Student: The target is a DUF3870 domain-containing protein from Bacillales: MNQEKQNDQVLVAGFAQLPKGTPVFELQKVIGCVLVVDTQTHIIEKATFTFIQAITNEFLATIVEGRSIMDDLEVITKDMEKKLLIPPQKATIQSFVSARNRYLEER

The starting binder is: HRELTRAEINGVARRALELMAEEMIEKGYMDPETGEFYPEYNEAVLDIFENYAAQLIEEVARQ

In silico complex, binder last:
């Protein structure tokens, strides 16, 4: 089924620098966030992050997808603070905020 | 032309990040030892990342 009118989505991307001093991120100095957003509803339809472990990226997607990039910033960031118990938590939040700011600019 | 799966979007995002980092180092925007760069490069870095991500997504979506 092809619906040509479903191209109301945009891709936005953001990033933040990862915390220095851990060997696990020597190949990757930043964490990226890529969001596919419906511009009519502002709902985040697809989300991913650039962690090496797919399970981390998938878990973060469950926090972010289905929420409004415009209205749900606080809900999203509080969920990340509560549920993302890893050292790069703040960088992860910043990468999302970075992508959100990009979306707000290009509107 | 098709909707990408979450796994496909993740693969694109990770590859785009790698390409962005390589270009940032090549352009002198990022210190290859520390991974640091000054905030005035943020917009250029975002443009590079988004361009690679968009290019790779189109490539995958055409499959």

Tutor: All structures and binding outcomes here are computed rather than measured.

Student: In the binder's first helix, Ala13 rests on target Val34 and Arg14 on target Thr50. Should A13S+R14Q be considered a gain-of-binding variant?

Tutor: No, it is predicted to lose binding. No reliable bound structure emerges, so contacts cannot explain the loss.

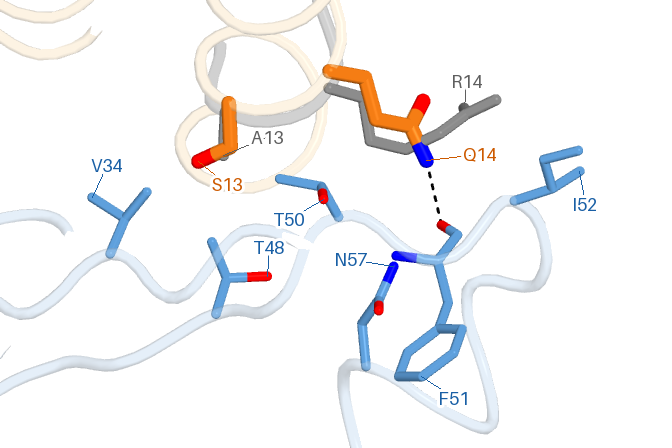
A13S+R14Q near target Val34 and Thr50, with old side chains gray, new ones orange and target residues blue. The close-ups each come from a single predicted structure, whose polar contacts are dashed; a bond that most other predictions lack is treated as absent in the text.

Student: Binder Asn10 hydrogen-bonds to the target's Thr48 and Phe49 backbone and touches its Asn57, while binder Glu36 salt-bridges target Lys20. How would you describe the impact of N10Q+E36V?

Tutor: Negative, most likely. The placement is uncertain, but valine cannot keep that salt bridge, which may contribute.

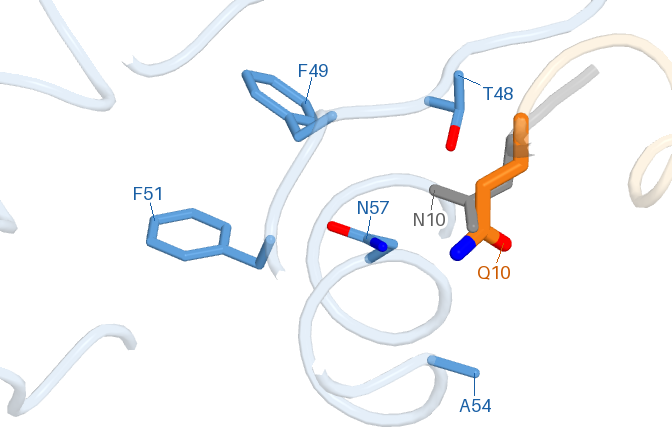
N10Q near target Thr48, Phe49 and Asn57.

Student: In the binder's second helix, Asn42 grazes target Phe15 and Ile57 contacts target Leu11. Does N42R+I57Y make a better binder?

Tutor: Yes, a far better one by prediction, and it becomes the best design so far. Arg42 lies against target Phe15 and hydrogen-bonds to its backbone, while Tyr57 spans target Leu11 and Val36. Either the new bond or the wider nonpolar contact could be responsible.

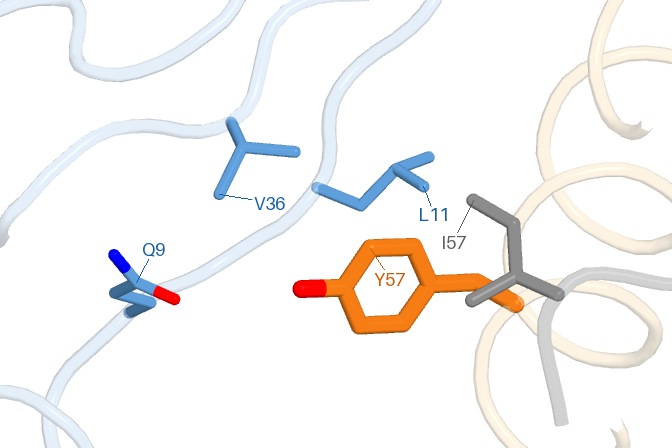
I57Y near target Leu11 and Val36.

Student: Binder Asn10 bonds to target Thr48 and Phe49, Arg14 meets target Thr50, and Val45 meets target Phe15. Which direction does affinity move with N10L+R14Q+V45I?

Tutor: Sharply downward, in the prediction. Ile45 still meets target Phe15, but Leu10 and Gln14 only skim the target. Losing the hydrogen bonds and loosening the Thr50 contact, with nothing in exchange, probably weakens the first helix's hold.

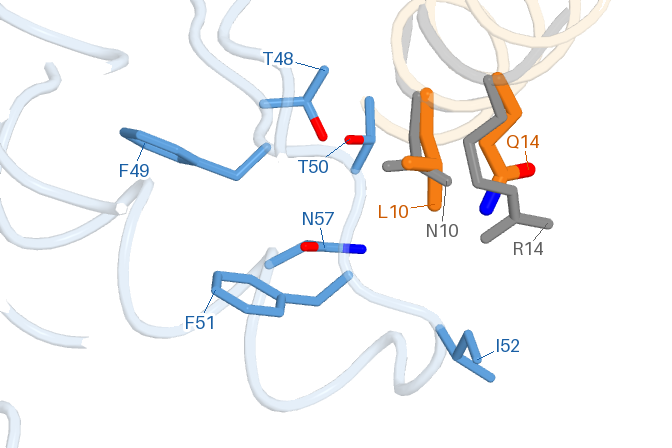
N10L+R14Q near target Thr48, Phe49 and Thr50.

Student: Binder Leu4 brushes target Lys46, and Leu17 sits against target Val30 and Thr50. Is L4H+L17V a gain-of-binding variant?

Tutor: No, a large loss is predicted, with no dependable pose. Valine may be too short to fill Leu17's space and is less suited to a helix, though His4 could also matter.

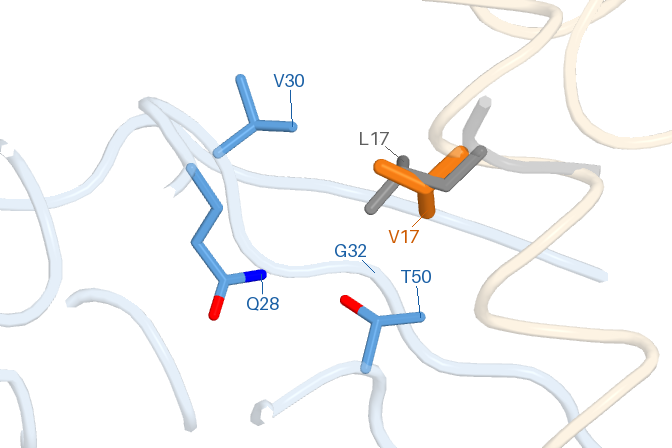
L17V near target Val30 and Thr50.

Student: Binder Asn10 still bonds to target Thr48 and Phe49, with Arg14 against target Thr50. What is the impact of N10R+R14I?

Tutor: Strongly negative, most likely. Ile14 keeps the Thr50 contact, while Arg10 bonds to the target's Phe51 and Ile52 backbone and touches its Ala54 and Asn57. The long arginine may fit poorly here despite those new bonds, but neither substitution is isolated.

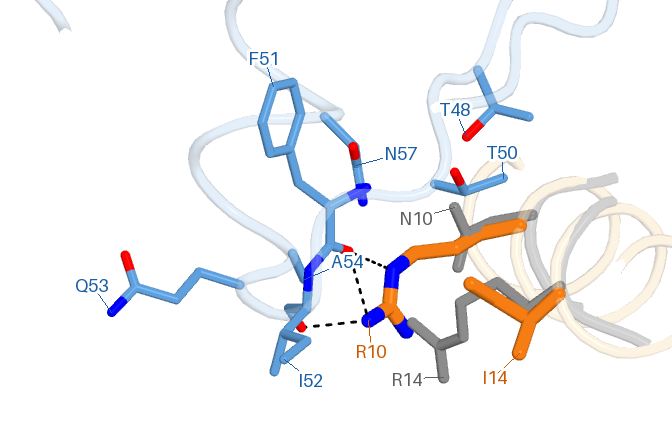
N10R+R14I near target Thr50, Phe51 and Ile52.

Student: Binder Gly35 lies at the fringe of target Gln17 and Lys29, and Leu46 covers target Gly14, Phe15 and Arg102. Does G35R+L46H make a better binder?

Tutor: No, it is predicted to be about the same, so it is not kept. Arg35 reaches target Lys29. His46 retains leucine's partners, touches target Ser98 and hydrogen-bonds to the target's Arg102 and Ala13 backbone. Those bonds may merely repay the cost of burying a polar ring.

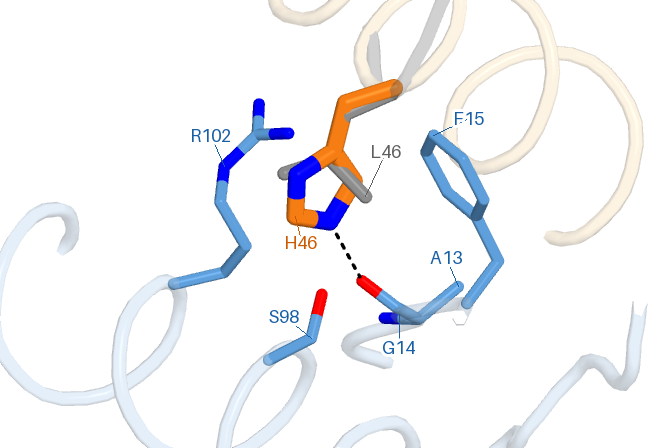
L46H near target Ala13, Phe15 and Arg102.

Student: Binder Glu3 pairs with target Lys46, Arg14 touches target Thr50, and the binder's own Phe49 lies across target Ala13, Gly14, Gly32 and Val34. Where does affinity move with E3L+R14S+F49T?

Tutor: Far downward, as computed, and the binder finds no convincing placement. Small target residues leave room for a ring that threonine probably cannot replace, although the other substitutions may share the blame.

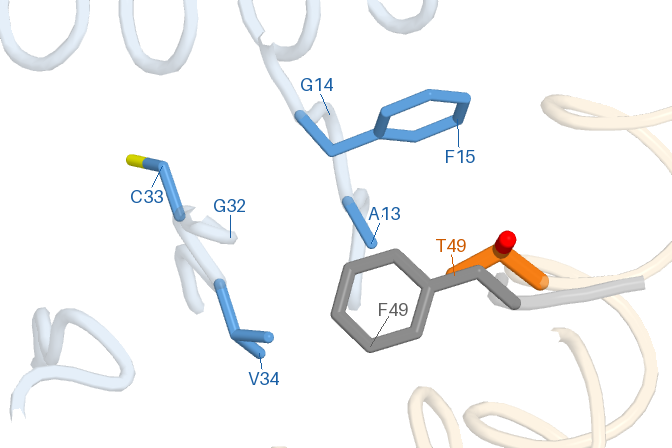
F49T near target Ala13, Gly14, Gly32 and Val34.

Student: Binder Phe37 contacts target Phe15 and Val30, Leu46 contacts target Gly14, Phe15 and Arg102, and Tyr57 contacts target Leu11 and Val36. Should F37Q+L46Y+Y57L count as a gain-of-binding variant?

Tutor: No, predicted binding falls steeply. Without a trustworthy structure, crowding by Tyr46 and lost nonpolar contact at Gln37 remain guesses.

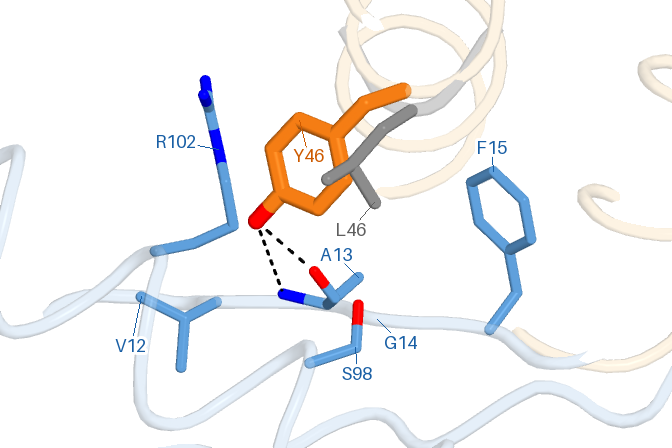
L46Y near target Gly14, Phe15 and Arg102.

Student: Binder Glu50 lies along the target's Val12, bonds to its Ala13 backbone and salt-bridges its Arg102. Binder Glu36 pairs with target Lys20, and Tyr57 covers target Leu11 and Val36. How would you describe the impact of E36W+E50L+Y57E?

Tutor: Very negative, most likely, with no settled pose. Removing both salt-bridging groups while placing a charge beside a nonpolar patch is a plausible cause.

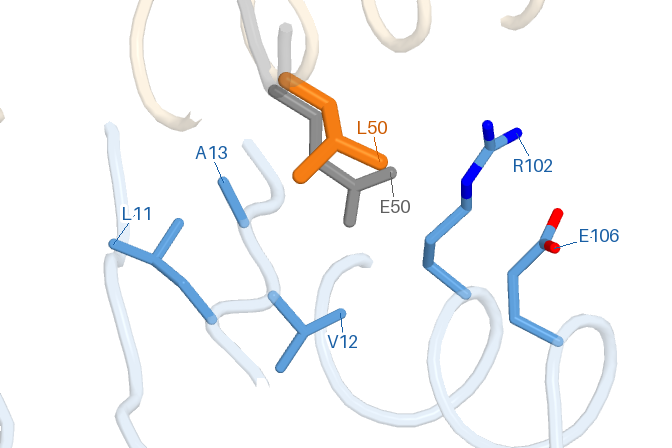
E50L near target Ala13 and Arg102.

Student: With binder Glu36 on target Lys20, Phe37 on target Phe15 and Val30, and Tyr57 on target Leu11 and Val36, does E36V+F37L+Y57V make a better binder?

Tutor: No, a much worse one is expected. Val36 loses the salt bridge, and Val57 reaches only Leu11. Leu37 keeps Phe15 and makes a backbone hydrogen bond to target Gln17, but leaves Val30. These losses may add up.

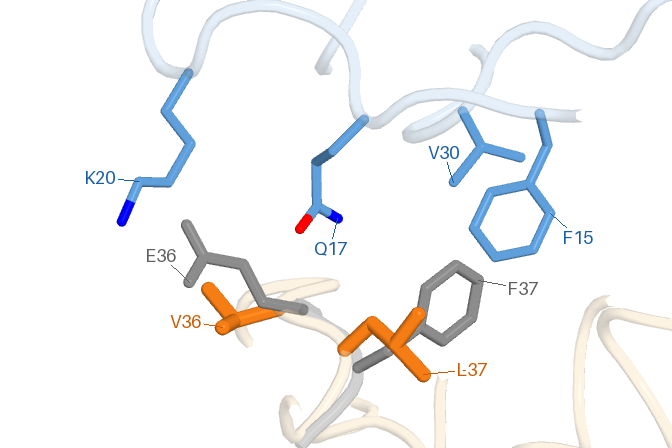
E36V+F37L near target Phe15, Gln17 and Lys20.

Student: Binder Arg6 touches target Ala61 and salt-bridges target Glu65, while Ala21 has no lasting contact. Which way does affinity move with R6Q+A21M?

Tutor: Upward, by prediction, making this the best design so far. Gln6 bonds to the target's Ala47 backbone and Met21 just reaches target Val30, while binder Asn10 loses its bond to target Phe49. This exchange does not clearly explain the gain.

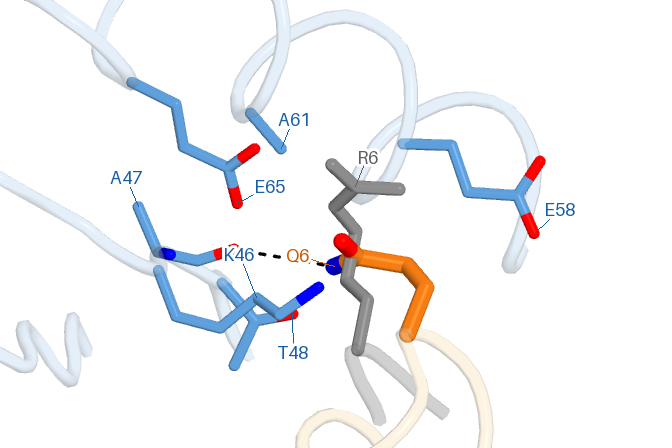
R6Q near target Ala47, Ala61 and Glu65.

Student: Binder Arg42 bonds to the target's Phe15 backbone, and Glu50 engages the target's Ala13 backbone and Arg102, close to its like-charged Glu106. Is R42M+E50F a gain-of-binding variant?

Tutor: No, it is modelled as losing binding. Met42 rests on target Phe15, and Phe50 on target Leu11, Val12 and Ala13. Nonpolar contact apparently fails to replace the hydrogen bonds and salt bridge.

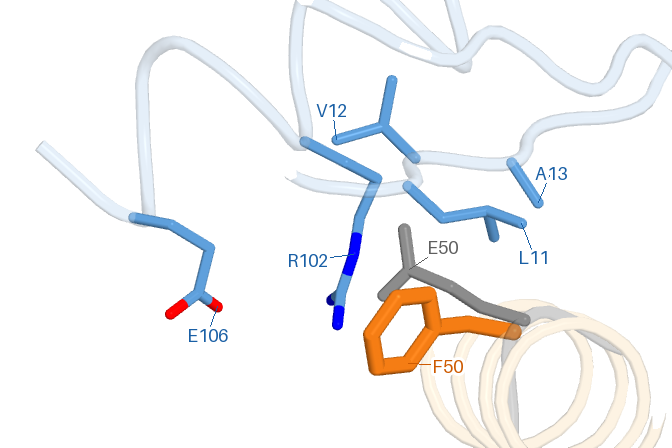
E50F near target Leu11, Ala13 and Arg102.

Student: Binder Gln6 bonds to target Ala47, Ile9 touches target Lys46 and Thr48, and Phe37 touches target Phe15 and Val30. What is the impact of Q6R+I9F+F37V?

Tutor: Positive, most likely, and this candidate becomes the best design so far. Phe9 keeps isoleucine's partners and adds target Val34, Val36 and Ala47, while Val37 keeps only Phe15. Arg6 and Glu3 salt-bridge target Glu65 and Lys46 respectively, Asn10 regains its backbone bond, and Met21 settles onto target Val30. The ring's broad coverage of the strands may help, but cannot take sole credit.

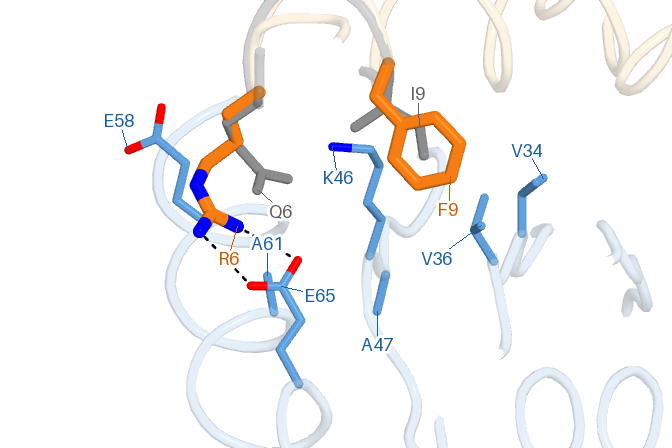
Q6R+I9F near target Val34, Val36 and Glu65.

Student: Binder Glu3 pairs with target Lys46, Arg14 meets target Thr50, and Glu33 skims target Phe25 and Lys29. Does E3A+R14M+E33Q make a better binder?

Tutor: No, predicted binding is about the same, and it is not carried forward. Ala3 loses the salt bridge, Gln33 stays peripheral, and Met14 keeps the Thr50 contact. That suggests position 14 can work without a charge.

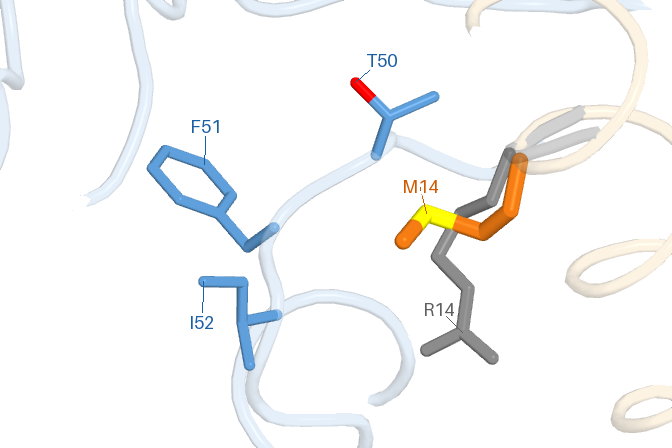
R14M near target Thr50.

Student: In the binder's loop, Thr34 touches target Lys20 and makes a backbone bond to target Gln17. Binder Leu46 contacts target Phe15 and Arg102. Where does affinity move with T34I+L46E?

Tutor: Essentially nowhere in the prediction, so the best design so far stays. Ile34 keeps only the Lys20 contact. Glu46 keeps both partners and salt-bridges Arg102, but binder Glu43 loses its own bridge there, so one pairing may simply replace another.

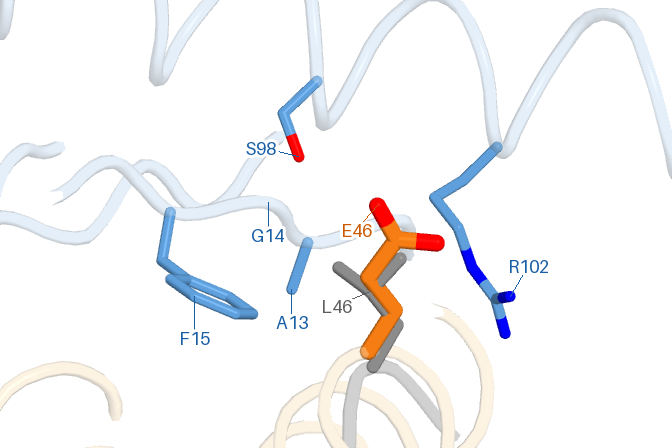
L46E near target Phe15 and Arg102.

Student: Binder Asn10 bonds to target Thr48 and Phe49, Ile25 has no regular partner on the target, and Tyr57 covers target Leu11, Val36 and Lys46. Should N10Q+I25E+Y57V be considered a gain-of-binding variant?

Tutor: No, the predicted effect is neutral, and it is not adopted. Gln10 touches target Ala54 and bonds to target Asn57, Glu25 makes no steady contact, and Val57 keeps Leu11. N10Q and Y57V each appear in an earlier losing candidate alongside E36V, so those losses may reflect that partner or the different background.

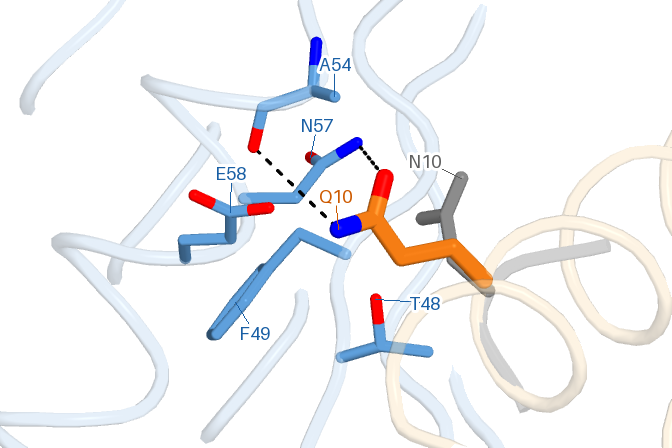
N10Q near target Thr48, Ala54 and Asn57.

Student: Which design is best overall?

Tutor: The one carrying I9F+A21M+F37V+N42R+I57Y, with Arg6 restored. It has a confidently modelled interface and is predicted to bind far better than the start: HRELTRAEFNGVARRALELMMEEMIEKGYMDPETGEVYPEYREAVLDIFENYAAQLYEEVARQ

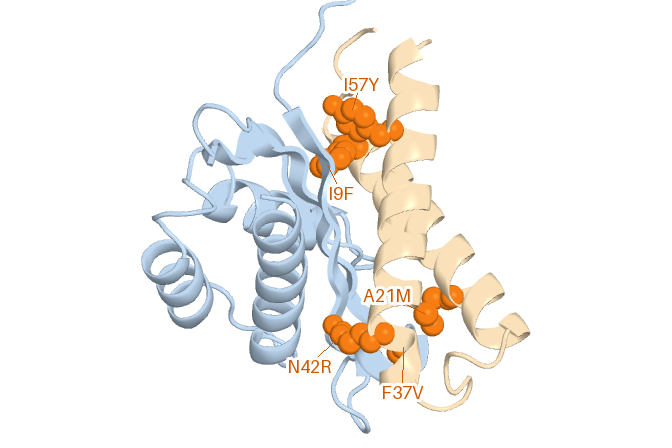
The final complex, with the target pale blue, the binder pale orange and side chains that differ from the start as orange spheres.

Student: What does this target want from a binder?

Tutor: The predictions favor nonpolar coverage of its strands. That means binder rings at 9 and 49 around target Val34, leucine at 17 and methionine at 21 against target Val30, and nonpolar side chains at 37 and 45 around target Phe15. Position 57 suits a hydrophobic side chain on target Leu11, with tyrosine reaching further but valine tolerable in some settings.

They also favor polar anchors: Asn10 bonding to target Thr48 and Phe49, Arg42 to the target's Phe15 backbone, and Asp47 and Glu50 pairing with target Arg102. Binder position 14 can accept methionine, and 46 histidine or glutamate, without an evident gain.

Because the substitutions come in groups, the warnings are tentative. The predictions disfavor shrinking binder Leu17 or Phe49, putting leucine or arginine at 10, and replacing Glu36, Arg42 or Glu50 with nonpolar side chains.